# Mutating a minibinder against a Weeksellaceae DNA polymerase

The target is a DNA-directed DNA polymerase from Weeksellaceae, possibly a single domain of it.

Target sequence: MRKEKILAIDLETTGLDPFIDYIVSIAISFEKGTGFNIVLPFYKNKARAKEFLRPILPILEDETITKVFHNAKFDLKFFHQYGIDIKGEIIDTMILDYLLDPNRKTHGLKEISELHLQYHQISYKEMLKDIVIVDVPKEELTKYACEDADLTLQLYHYLIQQLNQNWNGYSN

Starting binder: MMTKEEKKEKLIELITEYLYNMMDGNKEEAEKILKEIKEVGGLDNLYFYDKKKGEIIPVDISEPKEE

A model of the two together, with the target as the first chain:
Amino acid sequence: MRKEKILAIDLETTGLDPFIDYIVSIAISFEKGTGFNIVLPFYKNKARAKEFLRPILPILEDETITKVFHNAKFDLKFFHQYGIDIKGEIIDTMILDYLLDPNRKTHGLKEISELHLQYHQISYKEMLKDIVIVDVPKEELTKYACEDADLTLQLYHYLIQQLNQNWNGYSN
Amino acid sequence: MMTKEEKKEKLIELITEYLYNMMDGNKEEAEKILKEIKEVGGLDNLYFYDKKKGEIIPVDISEPKEE
């Protein structure tokens, strides 16, 4: 019927605490090398922010679309604070990478993108320089966030392939 | 002529439809919808990203008409 639909999602936030911090932008990717970003200009007003997200709410709530995050628990806690219920299968590329190599100490997105995809991304700190995230120009924020979403999508495909190859290549 | 609220509701529908068509691989239909989005206008917080071209393309939006 429909082809399998996979959507990678990346949040940029004012901080790490979903109870006190806010979503600044939401980036999605469903095709390698592309992205689509929504910047929230009135980020402290969650109801107004949710209104800006209406174009993607049906997709987020569509159970037929698999949602892929890197460190999904983080993003899902923020969505919960906004009253957004992400539907469909949830895949976490950090967990997939752990399944592939449980002995490596870290599974951060930038690290495993370089390891698995040979892709070097500027760090969050380099993107921010000496300013806070809400002051980052929208185009620079979009490039960073969409790269994160795109890399999450590419990592999903890579890690699934590697995990399948390990199972299929297993000798009796 | 559409009111501001009618434009907003139309844009939400069009963007959602655009994204579904892009996910379905219906690039020709998605481009038609993108043209409709640009004709309605009034968006300034949405950005497309294309790594191959090295481009970040804001959705090109005319400012709302002065009344």

All structures and outcomes described here are model predictions, and none was measured in an experiment.

Mutant 1. M23→R, in the binder's first helix, lowered predicted affinity sharply. The methionine had rested against a hydrophobic patch formed by target F30, I59 and I65. Arginine gained a salt bridge to target D62, but lost I59 and brought its positive charge close to target K5. The salt bridge probably could not pay for placing a charge on this greasy surface.

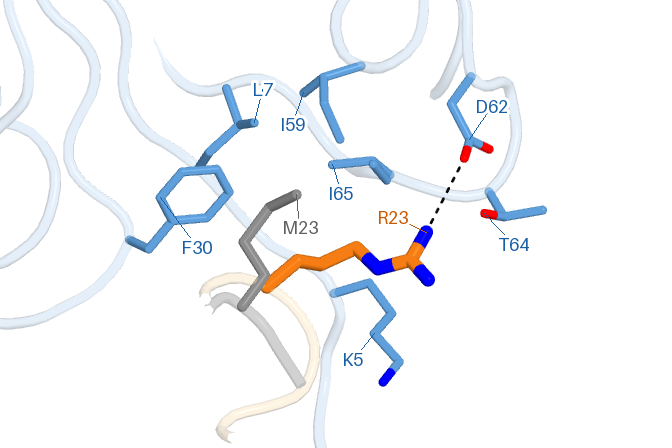
M23→R near target K5, F30, I59, D62 and I65, with the old side chain gray, the new one orange and target residues blue. The close-ups each come from a single predicted structure, whose polar contacts are dashed; the text goes by what most predictions agree on, which may be fewer bonds.

Mutant 2. With N45→E, in the binder's first strand, the ranking hardly moved. Glutamate kept the main-chain hydrogen bond to target V39 and formed a salt bridge with target K138, while giving up asparagine's additional bond to V39 and its contact with F52. The gains and losses apparently cancelled, and the starting design remained the parent.

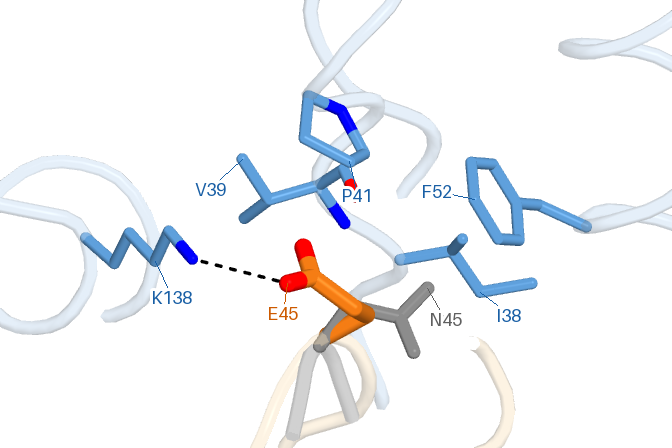
N45→E beside target V39, P41, F52 and K138.

Mutant 3. Y20→V/D24→E/L46→N ranked far lower. The model could not place this binder reliably, so its new contacts are unknown. In the parent, Y20 had covered target I59 and I65 and hydrogen-bonded to D62, D24 had paired with target K5, and L46 had lain against target F36 and I38. Lost hydrophobic surface on both helix and strand is a plausible cause.

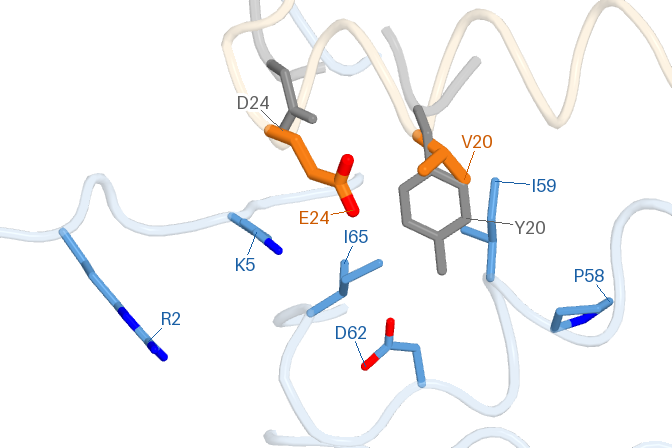
Y20→V/D24→E with target K5, P58, I59, D62 and I65.

Mutant 4. I12→T left predicted affinity essentially unchanged and was not kept. Threonine touched target R54 and P55 just as isoleucine had, which suggests that this first-helix position did not need a large hydrophobic side chain.

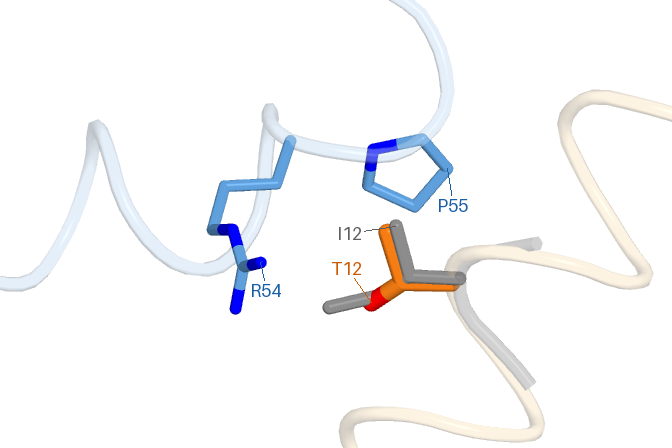
I12→T next to target R54 and P55.

Mutant 5. The modelled interface deteriorated badly with I12→M/M23→R/F48→L, and no trustworthy binding pose emerged. The arginine had already been very costly alone and could account for the result. That leaves unresolved the effects of methionine near target R54 and of replacing the strand's F48 ring against target F36.

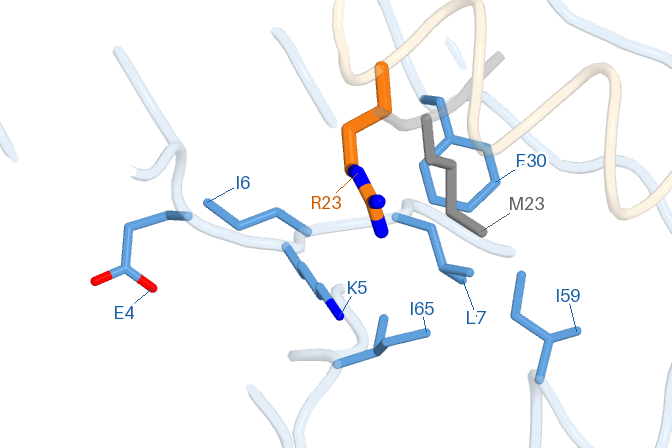
M23→R among target K5, L7, F30, I59 and I65.

Mutant 6. I12→D raised predicted affinity and became the new parent. Aspartate replaced isoleucine's packing against target R54 and P55 with a salt bridge to R54, even as the bridges from binder K8 to target E51 and binder E9 to R54 disappeared. Since the similarly sized threonine had changed little, the negative charge was probably what helped.

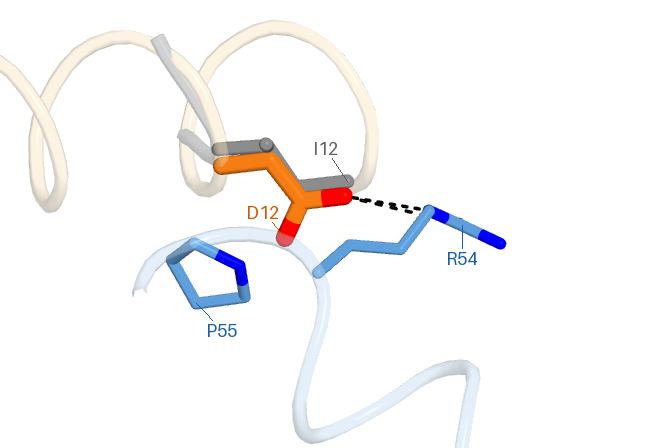
I12→D alongside target R54 and P55.

Mutant 7. K51→R, in the loop after the binder's first strand, ranked level with the parent and was set aside. Both side chains lay against target G33 and Y119, and both residues made a main-chain hydrogen bond to G33. Arginine added a hydrogen bond to Y119, with no evident benefit.

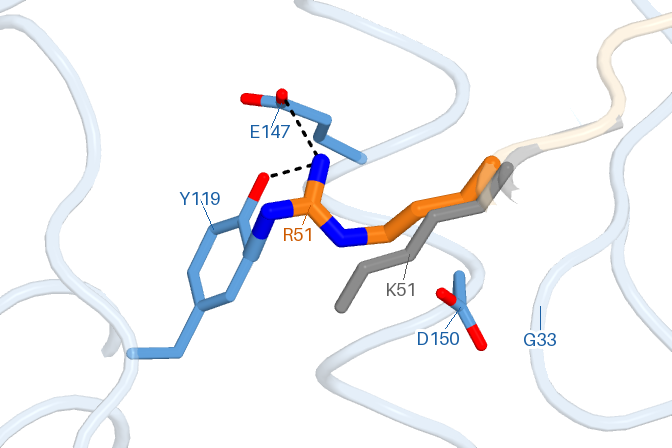
K51→R with target G33, Y119, E147 and D150.

Mutant 8. E67→Q made no appreciable difference to predicted affinity, and the parent stayed. Neither version of the binder's last residue engaged the target consistently, so removing its charge had little to act on.

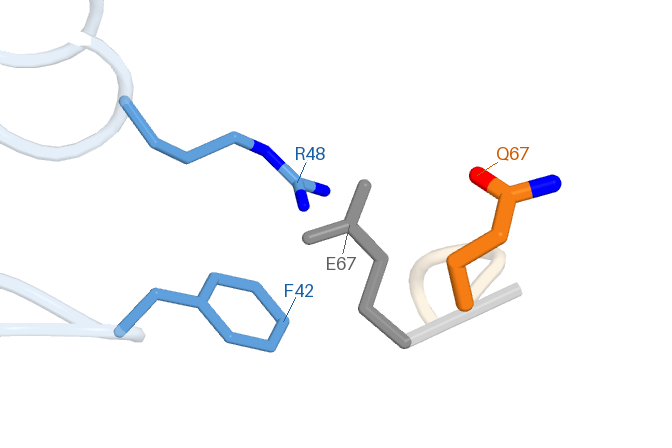
E67→Q with target F42 and R48.

Mutant 9. D44→N/L46→M improved the modelled interface, and both mutations were carried forward. Loop residue 44, previously without a lasting contact, now made a hydrogen bond involving the backbone with target K138. Methionine kept leucine's place against target F36 and I38, and binder M22 also reached F36, although some contacts around target T34, E139 and T142 were lost. Either the new bond or a better fit around F36 could explain the gain.

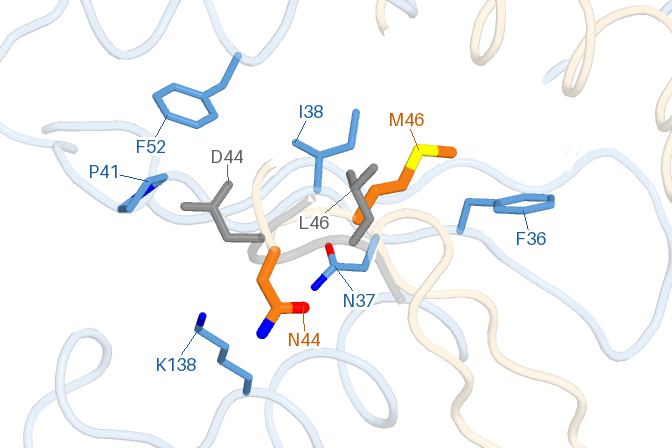
D44→N/L46→M near target F36, I38, F52 and K138.

Mutant 10. Y20→L/D50→N ranked about the same as the parent and was not adopted. Leucine still met target I59, but lost tyrosine's contact with I65 and its hydrogen bond to D62, so those interactions seemed dispensable here. Strand residue 50 only grazed target G33 and T34 in either form.

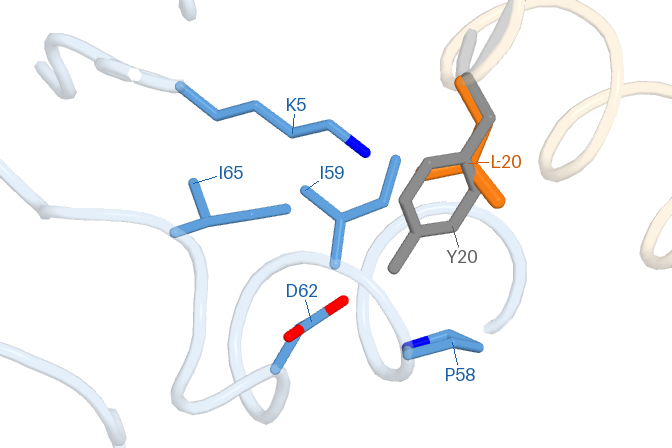
Y20→L beside target P58, I59, D62 and I65.

Mutant 11. Predicted affinity fell steeply with K8→L/L19→M/D24→Q, all in the first helix. Leucine at 8 removed a positive charge near target R54 but found no partner, and glutamine at 24 gave up the salt bridge to target K5. M19 touched more of the target, adding I28, F30 and I56, yet binder Y18 and M22 lost target F36 and binder M46 lost I38. Disturbed packing or the missing bridge may have been responsible.

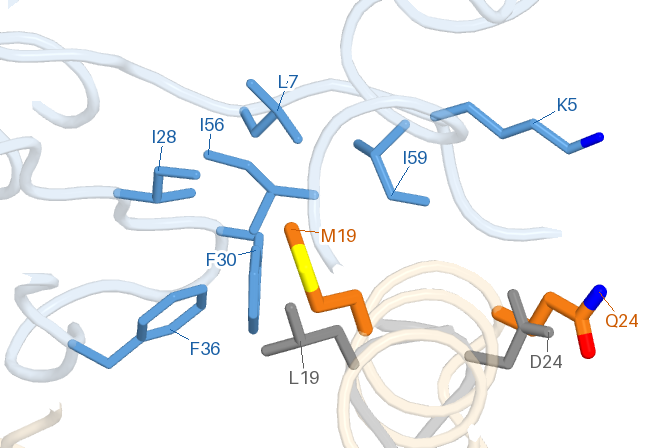
L19→M/D24→Q with target K5, I28, F30, F36, I56 and I59.

Mutant 12. M23→R/N45→K/F48→M ranked far below the parent. Arginine again exchanged target I59 for a salt bridge to D62. Lysine at 45 lost the main-chain bond to target V39, and methionine at 48 kept target F36 but not T34. Binder Y18 and M22 also left F36. The arginine was the known liability, though weaker strand pairing may have added to it.

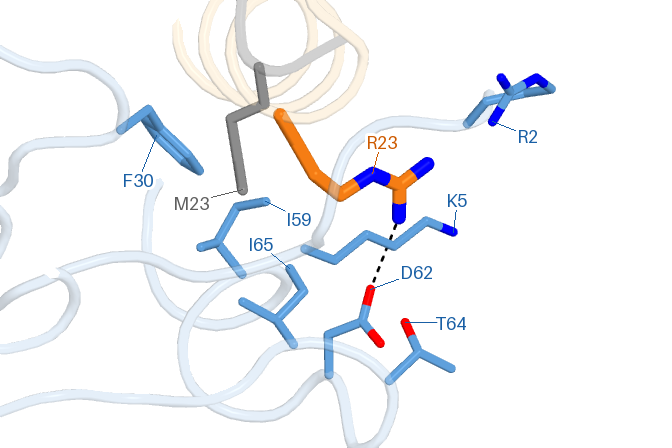
M23→R amid target K5, F30, I59, D62 and I65.

Mutant 13. D12→E/T16→N/N45→P caused a large drop in predicted affinity, which the contacts do not explain. E12 still paired with target R54, N16 still hydrogen-bonded to the backbone of target P55, and P45 retained a main-chain bond to target V39. Proline generally suits strands poorly, but it was not tested alone.

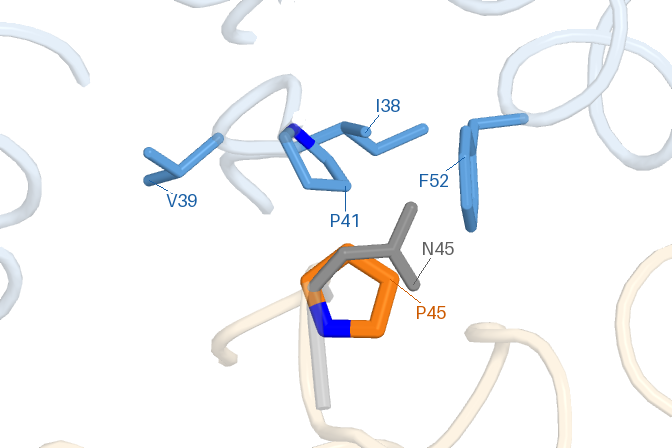
N45→P next to target I38, V39, P41 and F52.

Mutant 14. N44→Y/N45→E/I56→V ranked higher and took over as the parent. Tyrosine traded the hydrogen bond with target K138 for packing against target F52 and P55. E45 left F52, kept its main-chain bond to target V39 and formed a salt bridge to K138. In the second strand, V56 met target T142 and K143 as well as E139. N45→E alone had been neutral in the starting design, so the gain may have come from the other mutations or from residues 44 and 45 exchanging partners.

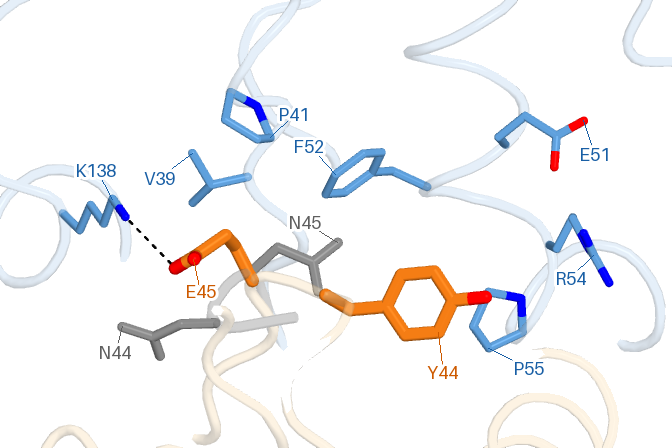
N44→Y/N45→E with target V39, P41, F52, P55 and K138.

Mutant 15. With D12→E/M22→H/V56→S, the modelled interface deteriorated markedly. Glutamate preserved the salt bridge to target R54. Histidine at 22 held target F30 but lost F36, while serine at 56 lost target T142 and only brushed E139 and K143. Reduced nonpolar packing is a reasonable explanation, although the longer acid at 12 cannot be cleared.

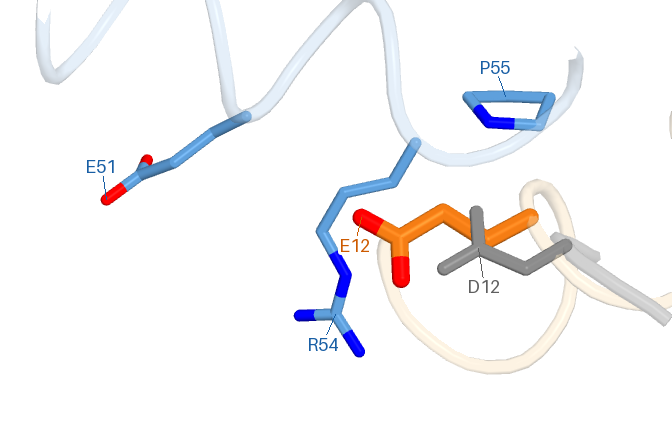
D12→E near target E51, R54 and P55.

Mutant 16. M46→N alone sent predicted affinity down sharply. Methionine had lain against target F36 and I38, whereas asparagine scarcely reached N37 and I38. Binder Y18 and M22 lost F36 too, and binder Y44 lost target P55. Residue 46 therefore seemed to support a hydrophobic cluster shared by helix and strand, a job that leucine or methionine could do but a short polar amide could not.

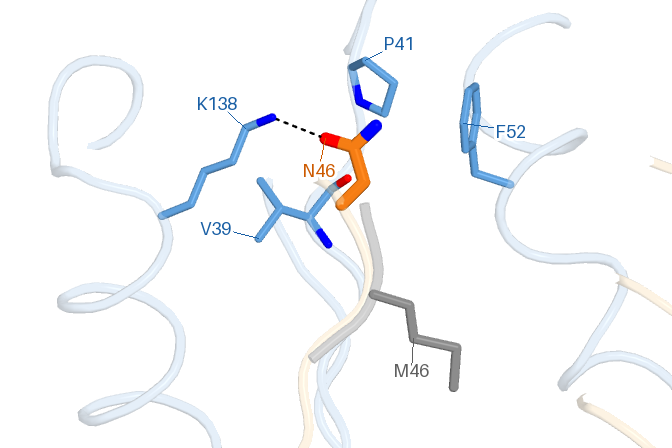
M46→N, with the old binder laid onto the new pose, near target V39, P41, F52 and K138.

Mutant 17. K27→Q/F48→A/D50→E ranked much lower. Glutamine in the second helix lost the salt bridge to target E31. Alanine at 48 still touched target F36 but no longer T34, and residue 50 stayed marginal. Removing the aromatic ring probably left a gap, though the lost bridge may have mattered as well.

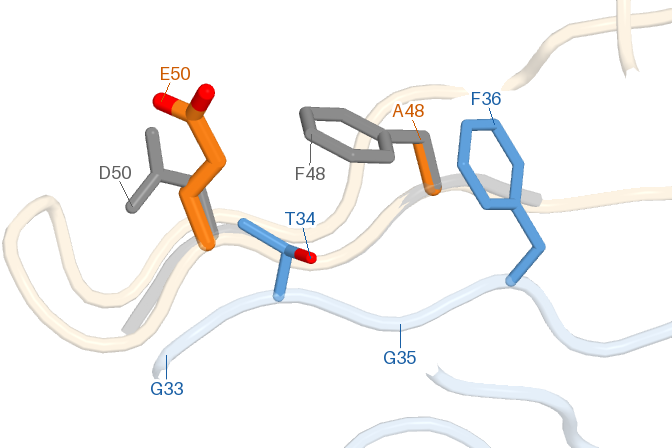
F48→A/D50→E along target G33, T34, G35 and F36.

Mutant 18. Y44→I/Y47→F/F48→Y lowered predicted affinity, so the parent stood. Isoleucine at 44 lost target F52 and P55, though binder L43 picked up F52. F47 kept the main-chain bond to target N37 and added contact with T142, and Y48 still lay against target T34 and F36. Losing the ring at 44 was the clearest change, but the aromatic swaps were not tested separately.

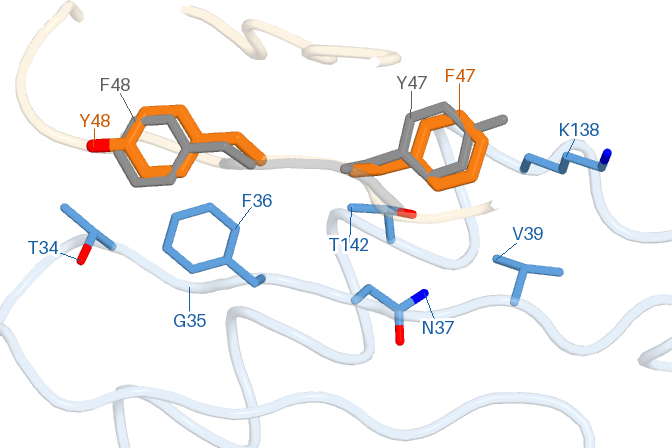
Y47→F/F48→Y with target T34, F36, N37, V39, K138 and T142.

The best design was mutant 14, which carried I12→D/D44→Y/N45→E/L46→M/I56→V relative to the start. It ranked far higher than the starting binder, and its interface was predicted with confidence.

Final binder: MMTKEEKKEKLDELITEYLYNMMDGNKEEAEKILKEIKEVGGLYEMYFYDKKKGEVIPVDISEPKEE

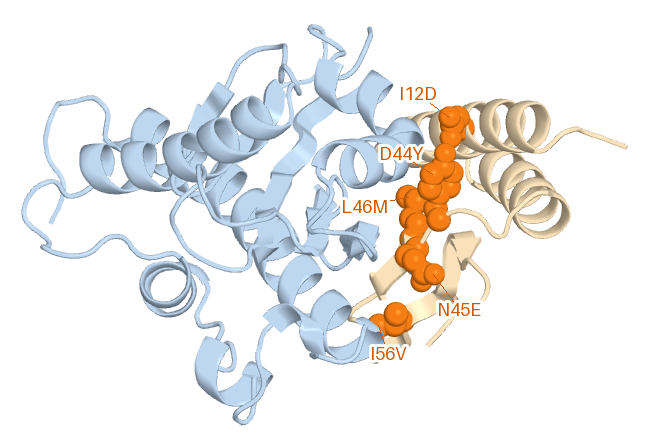
The final complex, with the target pale blue, the binder pale orange and side chains that differ from the start as orange spheres.

For this target, the predictions favor a helix and a strand sharing the hydrophobic surface around target F30, F36, I38, I59 and I65. Binder L19, M22, M23, M46 and F48 cover that surface, and nonpolar side chains of similar size look safest there. The clearest things to avoid are arginine at 23 and asparagine at 46, each very costly alone. The strand should keep its main-chain pairing from binder 45, 47 and 49 to target V39, N37 and G35.

Around this core, the predictions favor aspartate at binder 12, facing target R54. Tyrosine at 44 against target F52 and P55, glutamate at 45 beside K138, and valine at 56 against E139, T142 and K143 were favored as a group. The salt bridges from binder D24 to target K5 and binder K27 to target E31 seem worth preserving, although neither was tested alone. Binder positions 20, 50, 51 and 67 showed some tolerance, and an added polar contact did not by itself guarantee higher predicted affinity.